# Designing a minibinder against a DUF2383 domain

The target is a DUF2383 domain-containing protein from Pseudomonadota.

Target sequence: MANYTNTADTATTEDVVEVLNDLLENSRDGEYGFRACAEEVDSPQLKQVFQSRSAECAKAAGEVVQLIQRFGGSPDKGGTATGAMHRGWVHVKGTVGANSALSMLEECERGEDAAVARYRKALKEDLPADVRAVIQQQSEGAKRNHDQIKRLRDEMRGKSK

Starting binder: GEAERAEFRRRLREAHDIYVGILRLAGEDEPVREAERILAESRSDEEFLERLLRAVDAMSPNMPEVLRRAREALRAQ

The two are predicted to dock like this:
């Protein structure tokens, strides 16, 4: 019966954990990327937006870690080196004068576009219903974040005219 | 002043070093060579800034993938 078919459960568990670790990386990229943009942008209003989005990404990462652990997997480490690398890149942009509100919004929009695509890919996988519900909710949040960032970028582009 | 010019130069060199470091981790050999030429050939801090800014702007659309590859290289250690 079902308790003898561990091979099928094991293969499904490995697939679910792999998807979850990809999304963990996705969430940490967002957390570190938005934090770095908040540190460098020259707009107090955008700093708060980026800080809020960073906190949302951190929360999503924590939710994914709990799911991985529930499936007996090991969460991949989001390294301090990864965060330092994102901060370094944004610092480079700031130093050369590419830290305007528009430039930082373009940087964030590119990252969010990639994040949304990764959620869409994950949701095509065969996921347990409770896992799917969490990931669907996170995906909807990422889409809202992307649309907000894109709208702000487009408004800023209109001001540049 | 001289102190402000020295600090500006230091920050530009720091930014250049960080930029090259990321590109090397990602295996972006031609952008590395370009950044090294910018350092070697620029005759003023203003020229160095202008050329580095153009290189950074040109790389910006690719940087999500570059940062992903650099991160993968760090994990392979």
């Amino acid at each position: 019966m079902a308790n003898y078919t561990n091979t099928a459960d094991t293969a499904t568990t490995e697939d679910v954990v792999e998807v979850l670790n990809d999304l963990l990386e996705n969430s940490r990229d967002g957390e570190y990327g938005f934090r770095a943009c908040a540190e460098e942008v020259d707009s107090p209003q955008l700093k708060q937006v980026f800080q809020s989005r960073s906190a949302e990404c951190a929360k999503a990462a924590g939710e994914v870690v709990q799911l991985i652990q529930r499936f007996g997997g090991s969460p991949d480490k989001g390294g301090t080196a990864t965060g330092a690398m994102h901060r370094g890149w944004v610092h480079v942009k700031g130093t050369v004068g590419a830290n305007s509100a528009l430039s930082m919004l373009e940087e964030c929009e590119r990252g969010e576009d990639a994040a949304v695509a990764r959620y869409r890919k994950a949701l095509k996988e065969d996921l347990p219903a409770d896992v799917r519900a969490v990931i669907q909710q996170q995906s909807e949040g990422a889409k809202r974040n992307h649309d907000q960032i894109k709208r702000l970028r487009d408004e800023m582009r209109g001001k540049s005219k | 002043g001289e102190a402000e010019r020295a600090e500006f130069r230091r920050r530009l060199r720091e930014a250049h070093d960080i930029y090259v470091g990321i590109l090397r981790l990602a295996g972006e050999d031609e952008p590395v060579r370009e950044a090294e030429r910018i350092l070697a050939e620029s005759r003023s801090d203003e020229e160095f800034l202008e050329r580095l800014l153009r290189a950074v702007d040109a790389m910006s659309p690719n940087m999500p993938e570059v940062l992903r590859r650099a991160r993968e290289a760090l994990r392979a250690q």

Every structure here is computed, and every statement about binding is a prediction drawn from those structures, with nothing measured.

## Facing the target's M85 and W89

We begin with L67Y, in the binder's third helix, where leucine rests against the target's M85 and W89. The variant ranks lower than the starting design, and no reliable bound arrangement emerges. Tyrosine may be too large here, or its hydroxyl may be hard to accommodate on a greasy surface. We keep leucine.

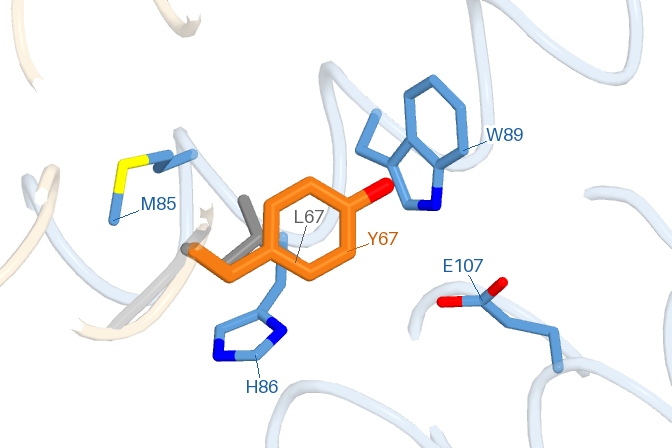
L67Y overlaid on the earlier design's pose near the target's M85, H86, W89 and E107, with the old side chain gray, the new one orange and target residues blue. Each close-up shows one of several predicted models, with close polar atoms joined by dashes; the text goes by what most predictions agree on, which may be fewer bonds.

The next step, L67F, replaces that same leucine with phenylalanine. This is predicted to strengthen binding, and it becomes the current lead. The ring keeps M85 and W89 and also reaches the target's H86. So there is room for an aromatic group, and tyrosine's difficulty probably lies in its hydroxyl.

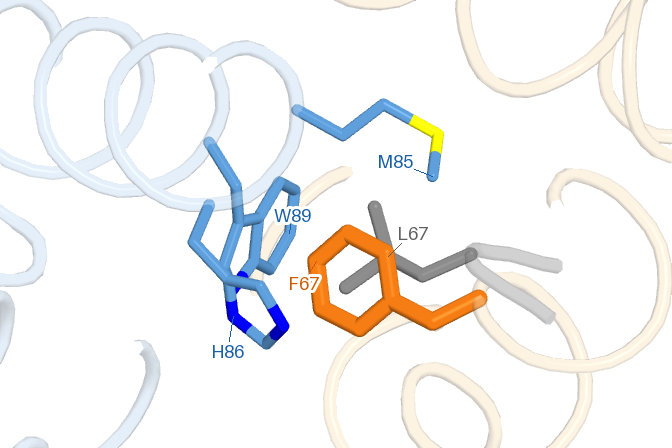
L67F with the target's M85, H86 and W89.

Now F67I exchanges the ring lying on M85, H86 and W89 for a branched side chain. Predicted affinity is lower, so phenylalanine stays. Isoleucine touches the same residues, which means the contacts alone don't explain the difference. A flat ring may simply fit this surface more closely.

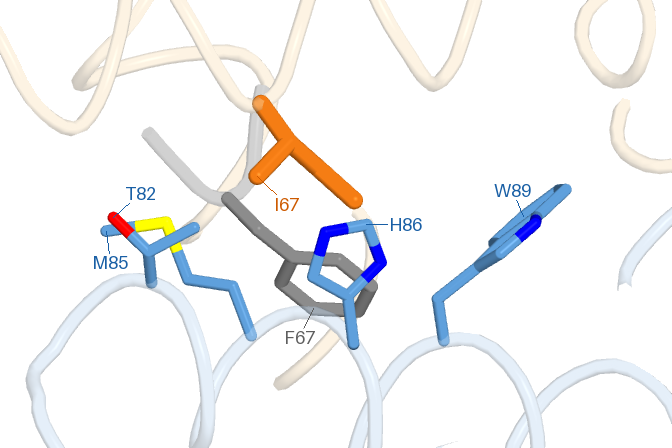
F67I with the target's T82, M85, H86 and W89.

## Along the binder's first and third helices

Our next step is I18E/S60Y/M63F. In the first helix, I18 lies against the target's G88 and V92. In the third, the backbone of S60 hydrogen-bonds to the target's R110, and M63 touches W89. The variant scores far below the current lead and is dropped. It has no dependable docked structure. A charge on a nonpolar patch and crowding by the new rings are both plausible causes, but we cannot separate them.

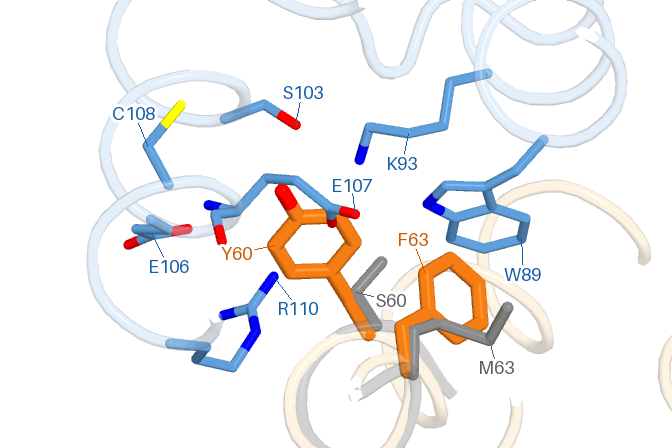
S60Y and M63F overlaid on the earlier design's pose, near target residues including W89, K93, E107 and R110.

E46D shortens an acidic side chain in the third helix that makes no consistent contact with the target. The design ranks higher, and we carry D46 forward. Aspartate makes no consistent contact either, so the interface offers no explanation. An effect on the binder's own helix is possible.

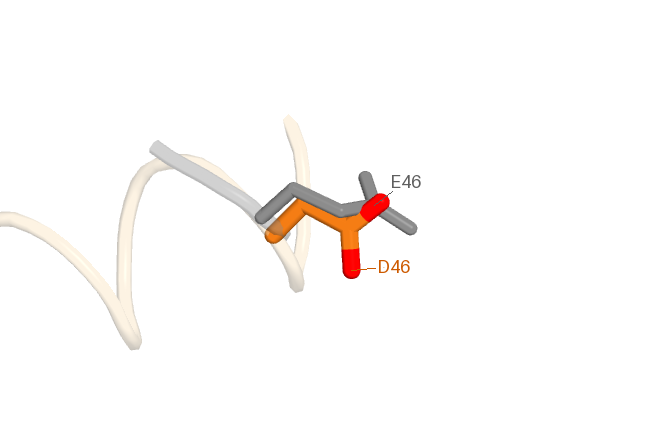
E46D, with no target residue near enough to be drawn.

Then comes I22W/P61Y/P64I. The binder's I22 sits against M85 and W89 of the target, while P61 grazes R110 and P64 rests on it. Binding is predicted to weaken sharply, and the current lead stands. The binder cannot be placed with any confidence. Tryptophan may overfill the space at 22, or replacing the prolines may reshape the third helix, though no change is tested alone.

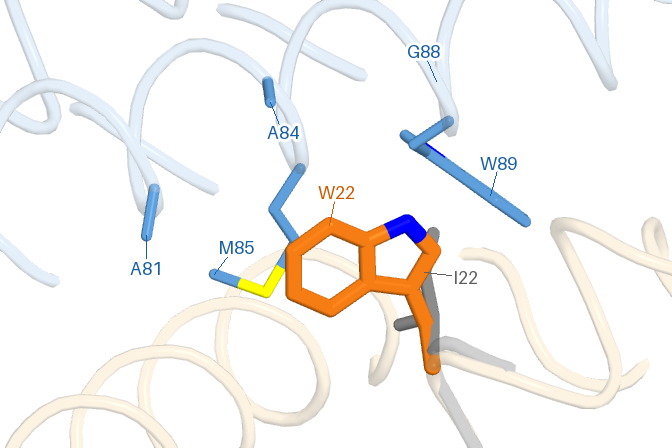
I22W overlaid on the earlier design's pose, with the target's A81, A84, M85, G88 and W89.

## Around the target's V96 and K93

In E28I/L53R/E72R, only one of the old residues has a regular partner: L53 leans on the target's V96. E28, in a binder loop, and E72, in the third helix, have none. The modelled interface improves, and the whole set enters the current lead.

R53 still lies against V96 and adds a hydrogen bond to its backbone, while I28 and R72 remain out of steady contact. Arginine suits such a spot because it has a greasy stem and a hydrogen-bonding tip. Elsewhere, the binder's V56 gains contact with the target's K93, and its R68 comes near the target's R118, a like charge. The new hydrogen bond is an attractive explanation, but the credit belongs to the set.

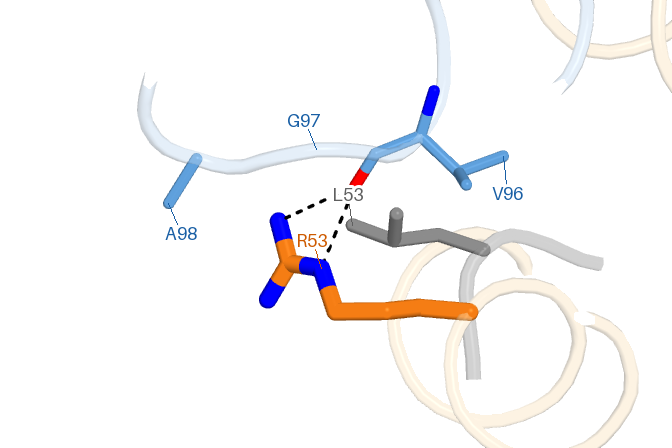
L53R with the target's V96, G97 and A98.

One helical turn along, D57W replaces an aspartate that forms a salt bridge with the target's K93. Predicted affinity is much lower, and we keep D57. Tryptophan finds no lasting contact with the target. The binder's R68 also moves away from R118, but any relief of that repulsion is apparently too little to make up for the lost charge pair.

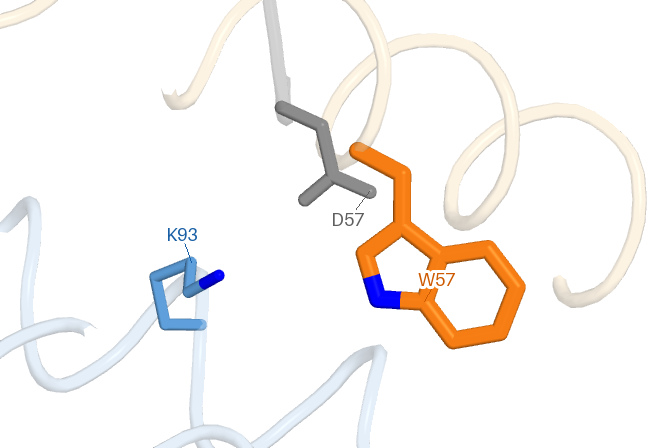
D57W with the target's K93.

Next is Y19R/L52A/A70I. The binder's Y19 covers the target's W89 and V92, L52 touches V96, and A70 touches M85. This combination scores below the current lead and is set aside.

R19 and I70 keep their predecessors' partners, but A52 only brushes V96. The binder's I22 loses M85, while its M59 picks up W89. Thinner cover over V96 or the loss of an aromatic neighbour for W89 could be responsible, and this step cannot tell us which.

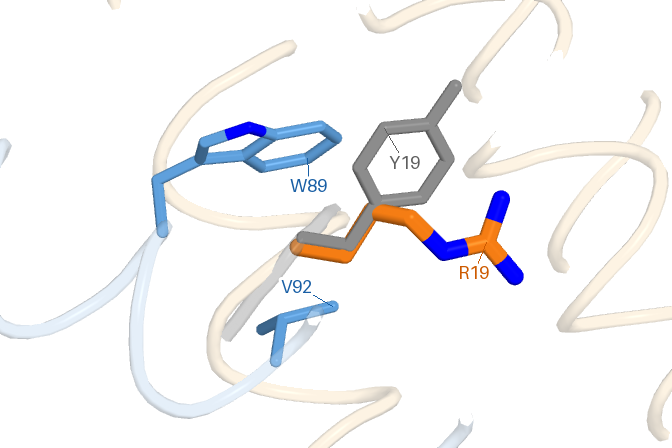
Y19R with the target's W89 and V92.

## Beside the target's D76 and K77

R75Y changes an arginine near the end of the binder that just brushes the target's loop residues D76 and K77. The ranking is essentially unchanged, so R75 stays. Tyrosine skims K77, G78, G79 and T82, apparently too lightly to matter.

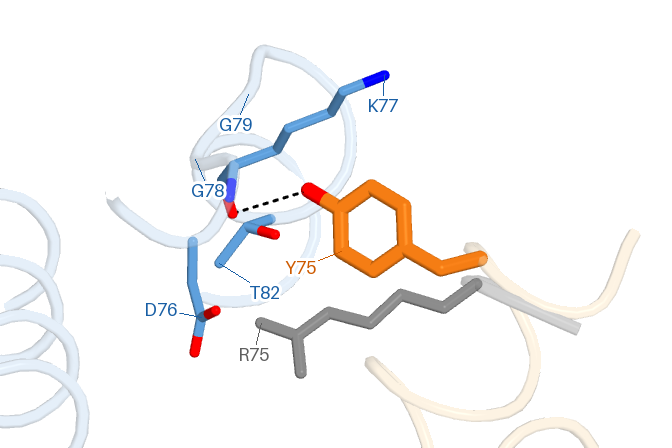
R75Y with the target's D76, K77, G78, G79 and T82.

With R75P, the same lightly touching arginine becomes proline. Again the variant scores about level with the current lead, which we retain. Proline has no steady contact with the target, suggesting that this position contributes little. It usually disrupts helices, but may do little harm so near the end of the chain.

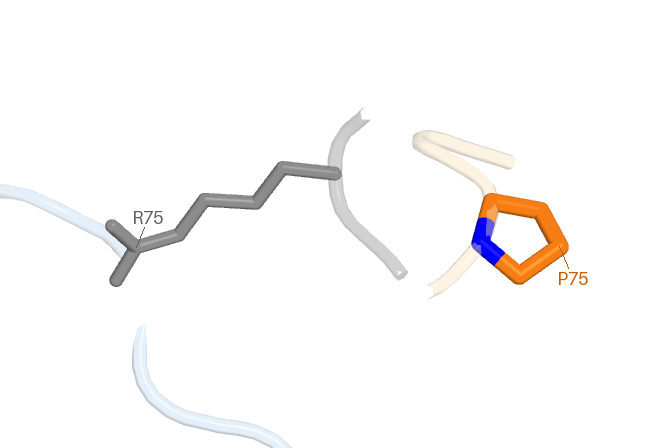
R75P, with the old binder overlaid on the new pose and no target residue near enough to be drawn.

## The target helix from M85 to V96

Back in the binder's first helix, E14W replaces a glutamate that hydrogen-bonds to the target's H91. The modelled interface deteriorates, and the change is not kept.

Tryptophan only grazes H91, and the binder's V56 loses K93. Other contacts appear: the binder's S60 backbone and P64 meet the target's R110, and R75 forms a salt bridge with the target's E25. These gains do not seem to repay the lost hydrogen bond and packing.

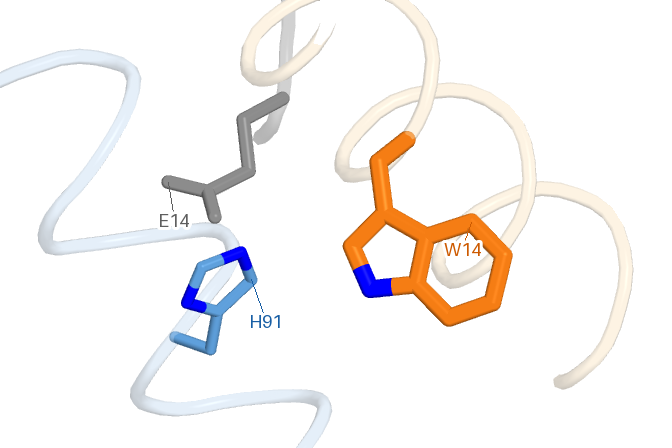
E14W with the target's H91.

S60L changes a serine that, in the current lead, hydrogen-bonds to the target's K93. It ranks far lower, so serine remains. Leucine settles against W89, and the binder's I18 gains H91, but V56 loses both V92 and K93. The larger side chain probably costs a polar contact and disturbs the fit of its neighbour as well.

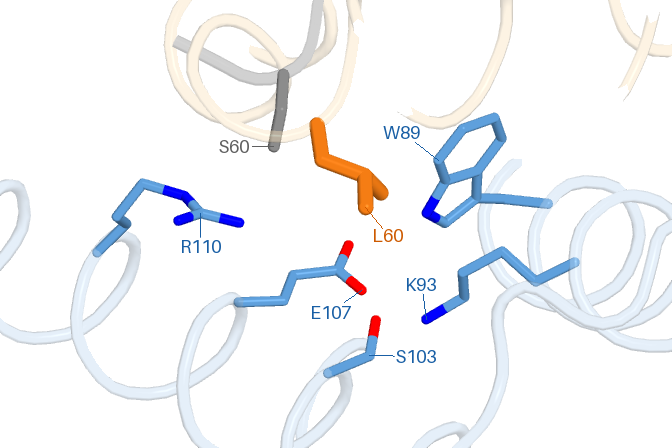
S60L with the target's W89, K93, S103, E107 and R110.

E14L revisits the glutamate bonded to H91, this time with leucine. The change is predicted to weaken binding greatly, and E14 stays.

Leucine makes only slight contact with H91. Over in the third helix, R53 loses its hydrogen bond to the V96 backbone, and both V56 and S60 lose their contacts with K93. Neither nonpolar replacement at 14 can reproduce glutamate's hydrogen bond, which may help set the position of the whole binder.

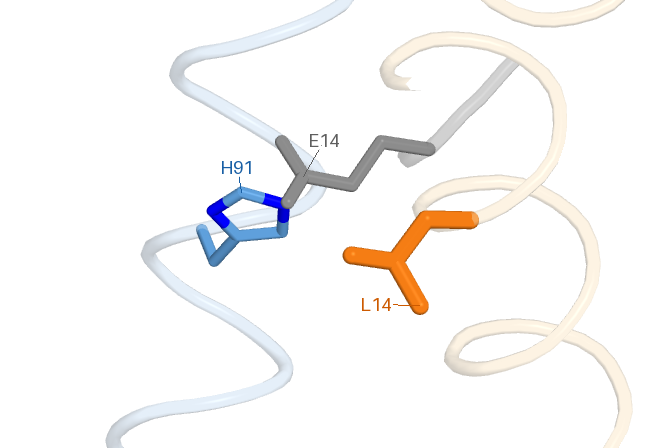
E14L with the target's H91.

Now consider I22V/L52R/D57A. The binder's I22 spans the target's M85 and W89, L52 rests on V96, and D57 pairs with K93. The variant falls far below the current lead, and none of it is carried forward.

V22 reaches M85 but not W89, R52 still touches V96, and A57 has no steady partner. The binder's E14 loses its bond to H91 and V56 loses V92 and K93, although R71 gains M85. Losing the K93 salt bridge fits what we saw with D57W, but the other changes may share the blame.

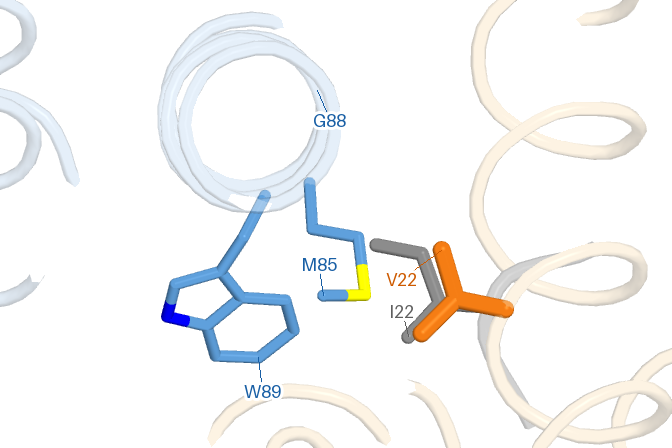
I22V with the target's M85, G88 and W89.

A15L enlarges a first-helix alanine that sits against the target's V92 and T95. Predicted affinity drops steeply, and we keep alanine. Leucine retains those partners and adds H91, yet the binder's E14 and R53 lose their hydrogen bonds to the target, and Y19 loses V92. The extra bulk probably acts as a wedge, gaining a contact for itself at the expense of others.

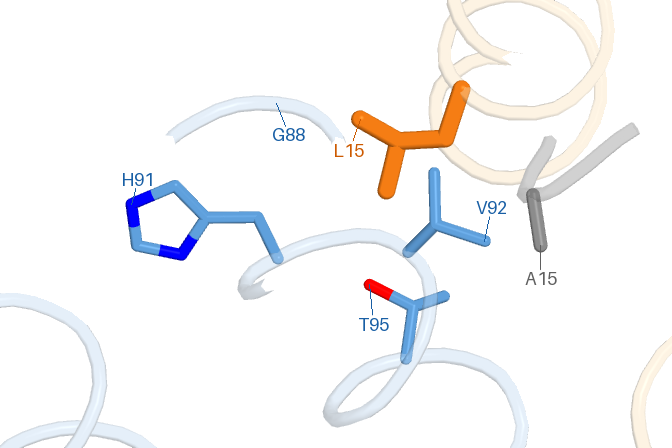
A15L with the target's G88, H91, V92 and T95.

## What this target wants

The best design overall carries E28I/E46D/L53R/L67F/E72R. It ranks far above the starting design, and its interface is predicted with confidence.

Final binder: GEAERAEFRRRLREAHDIYVGILRLAGIDEPVREAERILAESRSDDEFLERLRRAVDAMSPNMPEVFRRARRALRAQ

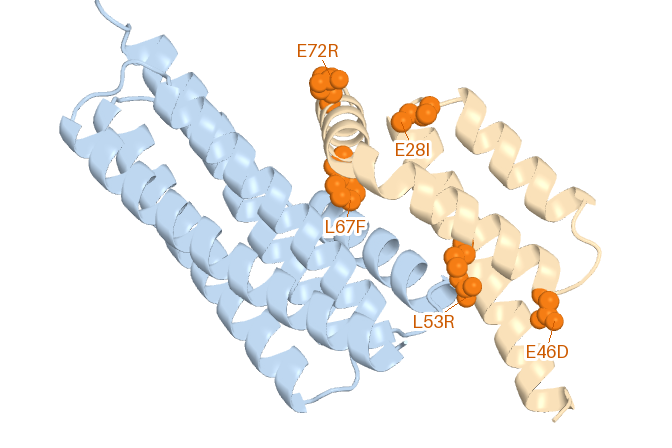
The whole final complex, with the target pale blue, the binder pale orange and side chains that differ from the start shown as orange spheres.

The predictions favor close nonpolar cover of the target's M85, W89, V92 and V96. The binder supplies it through I18, Y19 and I22 in the first helix and L49, L52, V56, M63, F67 and A70 in the third, though most of these are never varied alone. The clearest preferences are phenylalanine at 67, ahead of leucine, isoleucine and tyrosine, and a small residue at 15.

Around that core, they favor specific polar partners: glutamate at 14 for the target's H91, and aspartate at 57 and serine at 60 for its K93. The binder's R53, adopted as part of a set, bonds to the V96 backbone. Its R71 forms salt bridges with the target's E25 and D29, an arrangement no step tests. Position 75 tolerates very different side chains, and the advantage of D46 remains unexplained.

What the predictions argue against is trading the polar partners at 14, 57 and 60 for greasy side chains, or adding bulk at 15. On this target, a larger residue can make a new contact and still leave the modelled interface worse.